Target: an extradiol ring-cleavage dioxygenase LigAB LigA subunit domain-containing protein from Polyangiaceae.

Target sequence: MTKPIPSARLIEFLDRVDDREFTKRFHSTPSAVLKEYGLSKTEGTAIADAEYFKGSSRAEQENALRKMFTQVGLDPDEHAALLKKLADNYDPAW

Starting binder, a nanobody: DVQLQESGGGLVQAGGSLRLSCAASGSIDAIYIIGWWRQAPGKEREFVARILWDGDTELADSVKGRFTISIDSAENTLALQMNRLKPEDTAVYYCFAVLGDRYWGQGTQVTVSS

The predicted pose of the binder on its target:
């Protein structure tokens, strides 16, 4: 298998990274939120694996996000604005 | 922040069993992903086992059928039951959790002798 197909609401989910009430809800009830958006197990694990540790450089964060996009079937170059938004809003406690 | 403390490591003969525990400072049921990694001398840290947010477990191929991972909600601990241990299982075992960020314990040594 060469390329996964993103869940219908994956981009919508990722785009809410700057919504504080949404990210708080995701943090406290991750299973319910992932189910609400219909995200796959592959997508949930790729998102979790892309979260960086405190102290990572911006370049390391962007590399992790590009890897995550590829894992879930999003072209990082076609979705550069979303990738930038995620990198700009990444919070180690998120 | 989540604080993690491992226990249960030690020296055991090949073919033997050990049970590792990891105590967490926050509610273990709320954690996105929780699990175990290990690092043998001179090698990179490698994945062993984890429990996902939906309760499903994933194990590395090298430990499938021998290791079992579980959560004890009443004790707020993560456990790793290790059976049919081999010398190549010798490593420092680290508890880890994902909740926005990754948190690691200090590690517990497991040594498996021939």
């Amino acid at each position: 298998m060469t390329k996964p197909i993103p869940s219908a609401r994956l981009i919508e989910f990722l785009d809410r990274v700057d919504d504080r009430e949404f990210t708080k809800r995701f943090h406290s009830t991750p299973s319910a939120v992932l189910k609400e958006y219909g995200l796959s197990k592959t997508e949930g694990t790729a998102i979790a694996d892309a979260e960086y540790f405190k102290g990572s450089s911006r370049a390391e964060q962007e590399n992790a996000l590009r890897k995550m996009f590829t894992q879930v079937g999003l072209d990082p170059d076609e979705h550069a604005a979303l990738l930038k938004k995620l990198a700009d809003n990444y919070d180690p406690a998120w | 922040d989540v604080q993690l403390q491992e226990s249960g490591g030690g020296l055991v003969q090949a073919g033997g069993s050990l049970r590792l525990s990891c105590a967490a400072s926050g509610s273990i049921d709320a954690i996105y992903i929780i699990g175990w990694w290990r690092q043998a001398p001179g090698k990179e840290r490698e994945f062993v086992a984890r429990i996902l947010w939906d309760g499903d477990t994933e194990l590395a191929d090298s430990v499938k059928g021998r290791f079992t991972i579980s959560i004890d909600s009443a004790e707020n601990t993560l456990a790793l039951q290790m059976n049919r241990l081999k010398p190549e299982d010798t490593a420092v075992y680290y508890c880890f959790a994902v909740l926005g960020d990754r948190y690691w314990g200090q590690g517990t040594q497991v040594t498996v002798s021939s």

Every structure and every binding outcome below is computed, not measured, so read each effect on binding as a prediction drawn from modelled complexes. Residues are numbered sequentially along each chain shown, not by an antibody scheme.

### L52K/Y103F

The first candidate makes two swaps in the starting design, L52K in CDR2 and Y103F in CDR3. The binder bearing L52K/Y103F is predicted to stick to the target worse than the current lead, which is the starting design itself. In the lead, binder L52 rests against target K41 and T45, while binder Y103 makes no steady contact with the target. The model gives no reliable placement for either new side chain. Lysine would bring a positive charge near the target's own K41, which may be unwelcome, but the pair of swaps cannot show how much each contributes. The lead is unchanged.

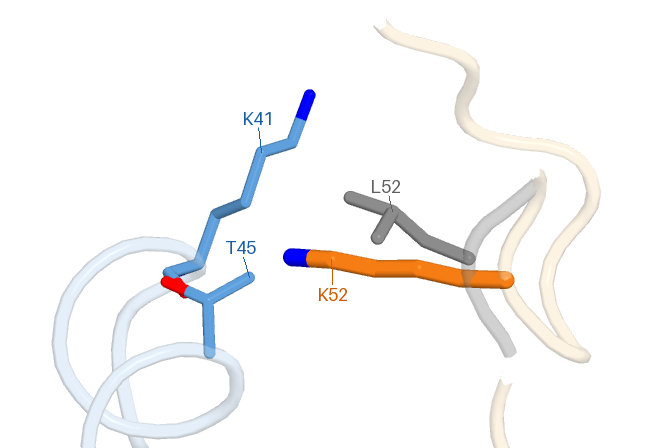
Close-up of L52K laid onto the earlier design's pose, with the old side chain in gray, the new one in orange and target residues K41 and T45 in blue. In every panel, a dashed line is a polar contact in that particular model; the description keeps to bonds found in a majority of the models.

### Y103F

This candidate makes the CDR3 swap Y103F alone. When Y103F is introduced into the current lead, predicted binding to the target is weakened. The swap removes a single hydroxyl group, leaving an aromatic ring of nearly the same size. Since Y103 has no steady contact with the target and F103 is not placed with confidence, the contacts do not explain the loss. Y103 stays, and the result shows that this swap is unfavorable even without L52K beside it.

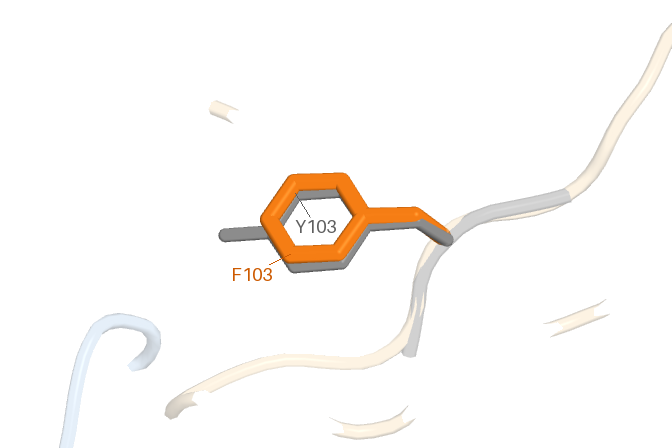
Close-up of Y103F laid onto the earlier design's pose, with no target residue close enough to be drawn.

### A30N

Next comes A30N, in CDR1. Carrying A30N, the binder is predicted to bind better than the current lead. Binder A30 only grazes target P30; N30 reaches a little further, lightly touching S28, T29, P30 and S31. Nearby, the side chain of binder Y32 gains a hydrogen bond to the backbone of target A48, while the backbone of binder G100 loses one to H27. A polar asparagine probably suits this serine- and threonine-containing stretch better than a small, nonpolar alanine. N30 is carried forward.

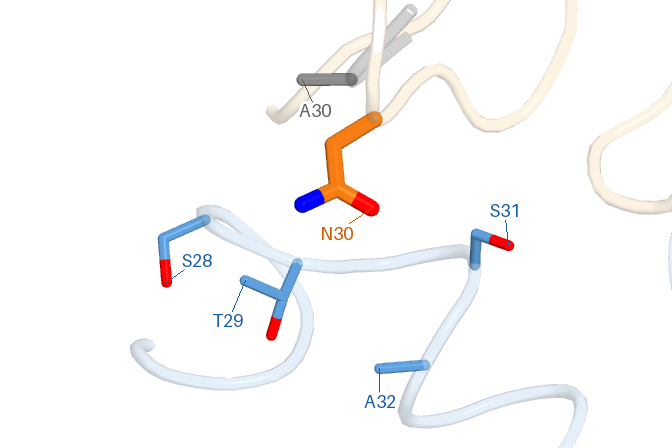
Close-up of A30N, with the old binder laid onto the new pose and target residues S28, T29, S31 and A32 drawn.

### Y32I/R102Q

Two swaps are made together here: Y32I in CDR1 and R102Q in CDR3. The binder bearing Y32I/R102Q is predicted to stick to the target far worse than the current lead. Binder Y32 packs against target F26, P30, L34, G44 and A48, and its side chain hydrogen-bonds to the backbone of G44 and A48. Binder R102 lies against E51 and Y52 and hydrogen-bonds to the backbone of A48, E51 and P92. Neither replacement is placed reliably. Isoleucine lacks tyrosine's hydroxyl and glutamine lacks arginine's charge, so both changes may hurt, though their shares cannot be separated. Both original residues stay.

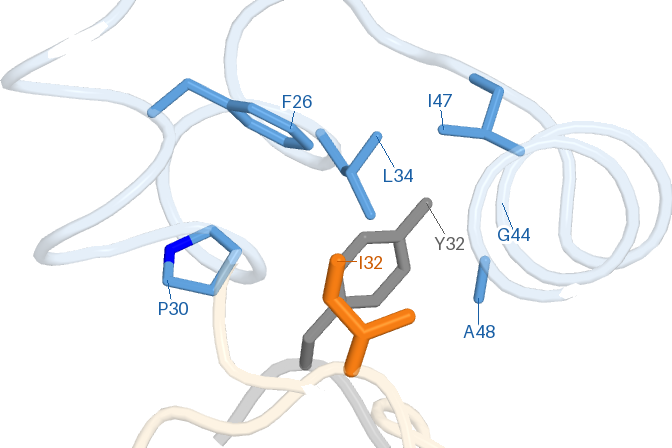
Close-up of Y32I, with target residues F26, P30, L34, G44, I47 and A48 drawn.

### Y32L

Now Y32L is tried in CDR1 by itself. When Y32L is introduced into the current lead, predicted binding is weakened. Binder L32 still packs on target F26, P30, L34 and A48, so much of the greasy contact survives. What disappears is the packing on G44 and both side-chain hydrogen bonds, to the backbone of G44 and A48. Leucine cannot form such bonds, a likely reason for the loss. New contacts elsewhere, including binder D54 against K41 and V98 against E51, do not make up for it. Y32 is retained.

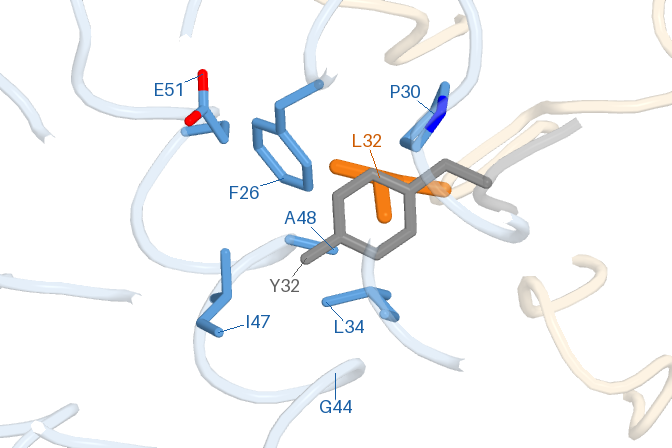
Close-up of Y32L, with target residues F26, P30, L34, G44, I47, A48 and E51 drawn.

### R50K

The next swap is R50K, in CDR2. Carrying R50K, the binder is predicted to bind worse than the current lead. Binder R50 packs on target T45 and forms a salt bridge with D49. Lysine keeps the positive charge, yet in this model K50 only brushes T45 and the salt bridge is gone. Arginine's larger charged group probably fills this spot better. The lead keeps R50.

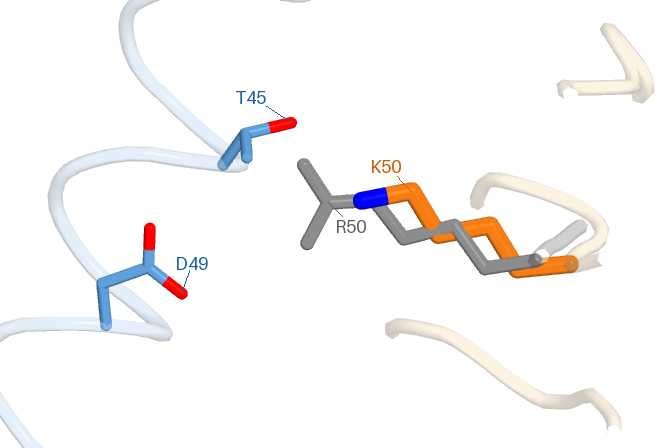
Close-up of R50K, with target residues T45 and D49 drawn.

### G100R

In CDR3, G100R replaces the smallest residue with a long, charged one. The binder bearing G100R is predicted to stick to the target worse than the current lead. Binder G100 pairs backbone to backbone with target H27 through a hydrogen bond. R100 packs on H27 instead, and that backbone bond is no longer present. The new side-chain contact seems a poor exchange, perhaps because the added bulk disturbs a close approach. G100 remains.

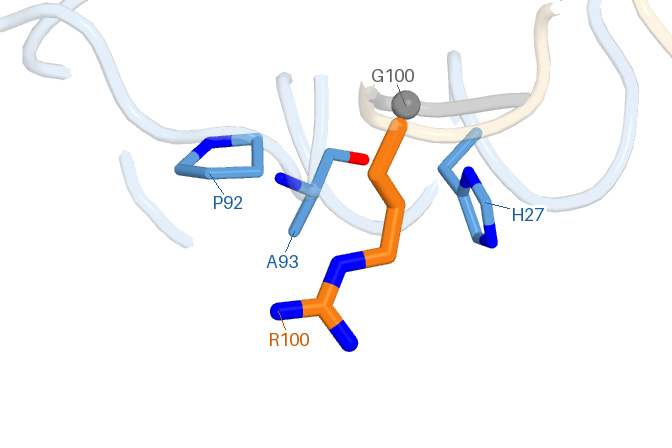
Close-up of G100R, with the old binder laid onto the new pose and target residues H27, P92 and A93 drawn.

### G100M

The same CDR3 position now receives an uncharged side chain, G100M. When G100M is introduced into the current lead, predicted binding is weakened. Methionine has no confident placement, so the fate of the backbone bond between binder G100 and target H27 cannot be read from the model. Still, methionine is bulky without being charged, so size may matter here as well as charge. The lead does not change.

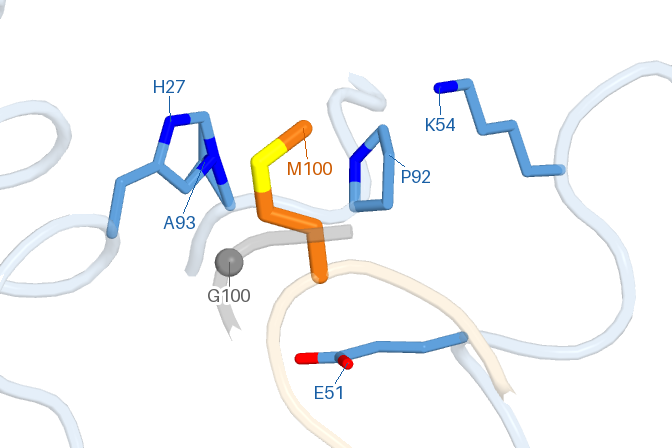
Close-up of G100M, with target residues H27, E51, K54, P92 and A93 drawn.

### D54S/L99M

This candidate combines D54S in CDR2 with L99M in CDR3. Carrying D54S/L99M, the binder is predicted to bind far worse than the current lead. Before the swaps, binder D54 lightly touches target K35 and binder L99 lightly touches H27; afterwards neither side chain is placed with confidence. Serine gives up a negative charge near a lysine, which may cost something, but such faint contacts hardly account for so large a drop. Nor can the loss be assigned to one swap. D54 and L99 both stay.

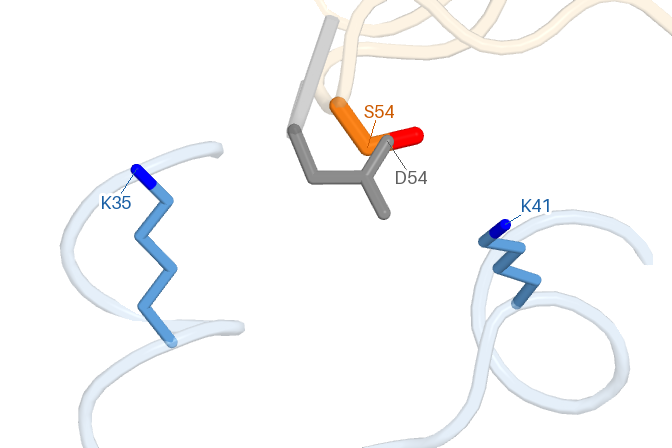
Close-up of D54S, with target residues K35 and K41 drawn.

### V98I

V98I makes a CDR3 side chain slightly larger while keeping it nonpolar. The binder bearing V98I is predicted to stick to the target far better than the current lead. Binder V98 has no steady contact with the target, whereas I98 lightly touches A48 and A93. The extra nonpolar bulk may suit these alanines, although contacts this light do not fully explain such a large gain. I98 joins N30 in the current lead.

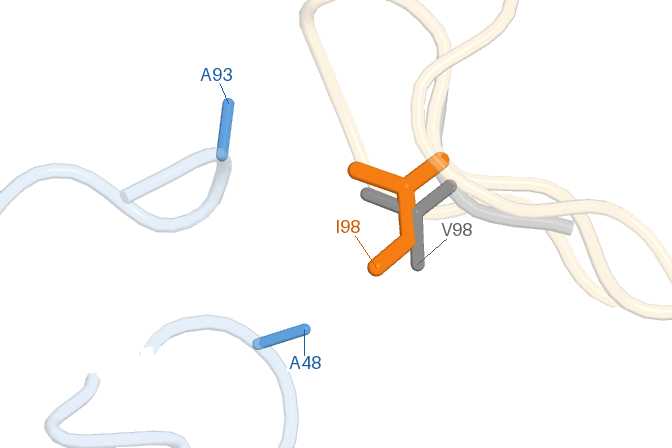
Close-up of V98I, with target residues A48 and A93 drawn.

### R102N

R102N shortens a CDR3 side chain and removes its charge. When R102N is introduced into the current lead, predicted binding is greatly weakened. Binder R102 packs on target F53 and P92 and hydrogen-bonds to the backbone of A48 and P92. N102 keeps none of these, forming one hydrogen bond to the backbone of E51 instead. The shorter asparagine probably cannot span the same set of partners. A regained hydrogen bond from the backbone of binder G100 to H27 does not rescue the design. R102 is kept.

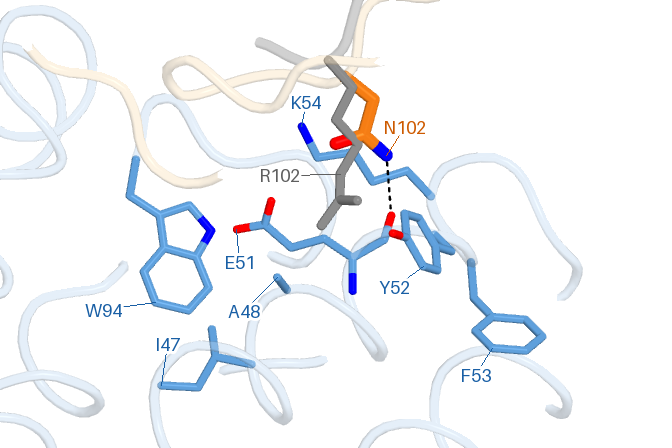
Close-up of R102N, with target residues I47, A48, E51, Y52, F53, K54 and W94 drawn.

### R50K, with N30 and I98 in place

R50K returns in CDR2, now in the improved lead. Carrying R50K, the binder is predicted to bind far worse than the current lead. This time K50 does keep the salt bridge with target D49, but the packing on T45 is lost and the whole pose shifts. Binder R102 also loses its hydrogen bonds to the backbone of A48 and P92. Positive charge alone therefore seems insufficient; arginine's greater reach and bulk probably matter too. R50 stays in place.

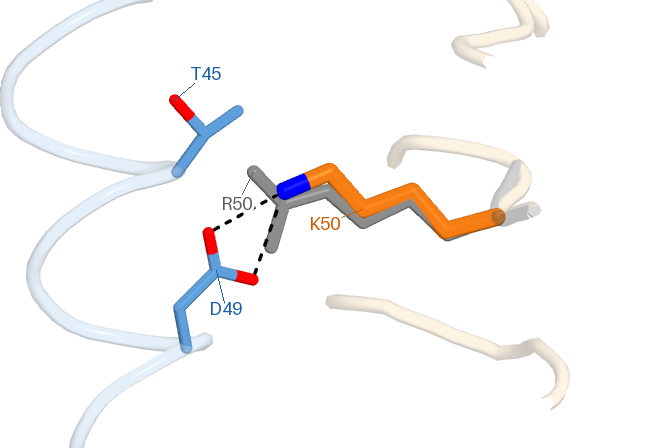
Close-up of R50K, with the old binder laid onto the new pose and target residues T45 and D49 drawn.

### D56W/I98L

Two swaps arrive together: D56W in CDR2 and I98L in CDR3. The binder bearing D56W/I98L is predicted to stick to the target better than the current lead. Binder D56 packs on target K41 and forms a salt bridge with it; W56 keeps the packing but gives up the salt bridge. At position 98, isoleucine's light touches on A48 and A93 become firmer leucine packing on A93. Larger nonpolar surface may help at either site, but the pair does not reveal which swap earns the gain. W56 and L98 both enter the lead, alongside N30.

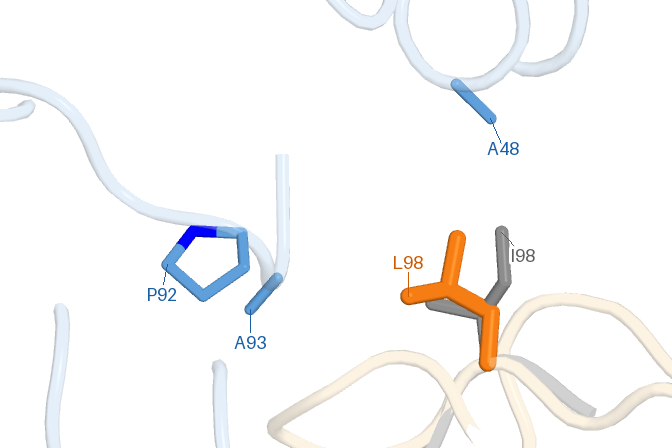
Close-up of I98L, with target residues A48, P92 and A93 drawn.

### G100D

G100D places a negatively charged side chain at the CDR3 glycine. When G100D is introduced into the current lead, predicted binding is greatly weakened. The backbone-to-backbone hydrogen bond between binder G100 and target H27 is lost, leaving D100 with only a faint touch on H27. Binder N30 also loses its hydrogen bonds to the backbone of S31 and A32, and L98 moves its packing from A93 to A48. Any side chain here may interfere with the close backbone pairing. G100 is kept.

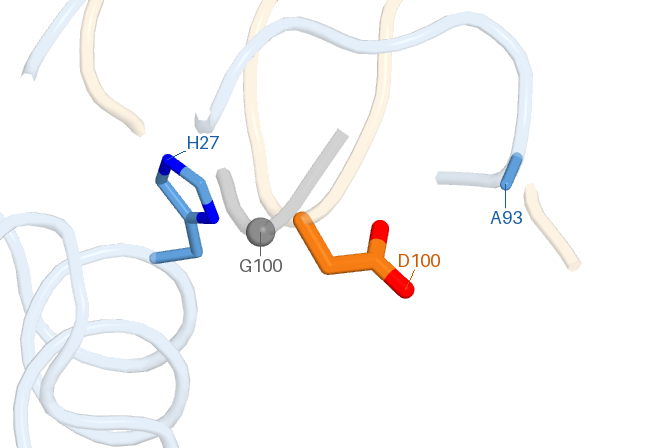
Close-up of G100D, with target residues H27 and A93 drawn.

### Y32L, with N30, W56 and L98 in place

Y32L is tested again in CDR1, against the newer lead. Carrying Y32L, the binder is predicted to bind far worse than the current lead. L32 packs on target F26, P30, A48 and E51, but loses contact with L34 and G44 and the side-chain hydrogen bond to the backbone of G44. Binder N30 loses its hydrogen bonds to the backbone of S31 and A32, and R50 no longer packs on T45. A nonpolar side chain again appears unable to replace tyrosine's mix of ring and hydroxyl. Y32 remains.

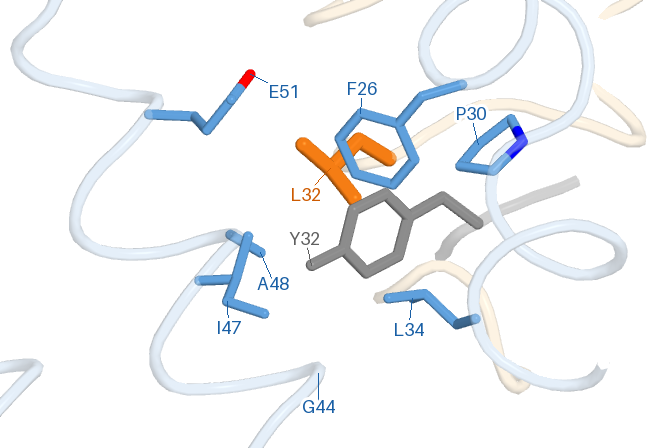
Close-up of Y32L, with target residues F26, P30, L34, G44, I47, A48 and E51 drawn.

### Y32L/L98I

The last candidate joins Y32L in CDR1 with L98I in CDR3, which restores the earlier isoleucine. The binder bearing Y32L/L98I is predicted to stick to the target far worse than the current lead. Neither new side chain has a reliable placement, so the fate of Y32's contacts and of L98's packing on target A93 is unclear. Y32L alone is already predicted to be far worse in this lead, and losing tyrosine's hydroxyl may again be to blame; the effect of L98I remains unresolved. The lead stands.

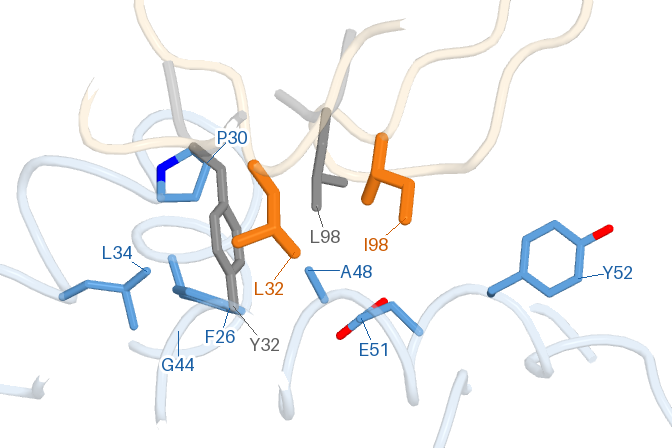
Close-up of Y32L/L98I, with target residues F26, P30, L34, G44, A48, E51 and Y52 drawn.

### The final design

The best design overall carries A30N, D56W and V98L relative to the start, and its predicted binding is far better than the starting design's.

Final binder: DVQLQESGGGLVQAGGSLRLSCAASGSIDNIYIIGWWRQAPGKEREFVARILWDGWTELADSVKGRFTISIDSAENTLALQMNRLKPEDTAVYYCFALLGDRYWGQGTQVTVSS

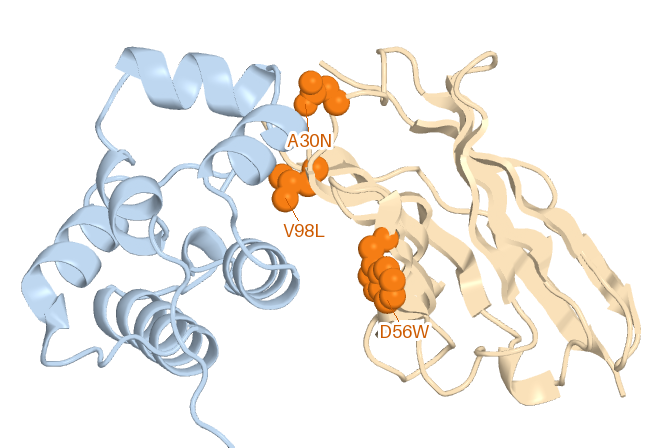
The whole final complex, with the target in pale blue, the binder in pale orange and the side chains that differ from the start shown as orange spheres.

### What this target wants from a binder

The predictions favor a binder that combines aromatic and nonpolar packing with a few well-placed polar and charged groups. At position 32 they favor tyrosine, which packs among target F26, P30, L34, G44 and A48 and hydrogen-bonds to the backbone of G44. Leucine keeps part of that packing but loses the hydrogen bond, and is predicted to be worse each time.

Position 50 favors arginine, which packs on T45 and pairs with D49. Lysine is a poor substitute even when its salt bridge survives. Position 102 also favors arginine, whose long side chain reaches the backbone of A48, P92 and W94 and forms a salt bridge with E51. Asparagine is clearly disfavored there; glutamine was seen only alongside a change at Y32.

At position 100, keep glycine. Arginine, methionine and aspartate are all predicted to weaken binding, so the warning covers side chains of quite different character. Position 30 favors polar asparagine, which in the final model hydrogen-bonds to the backbone of S31 and A32.

Position 98 favors a nonpolar side chain larger than valine. Isoleucine is supported on its own, while leucine's advantage over it is unproven because it arrived with D56W. For the same reason, tryptophan at 56 is promising but not separately established. Finally, keep Y103: phenylalanine is predicted to be worse there, even though no contact explains why.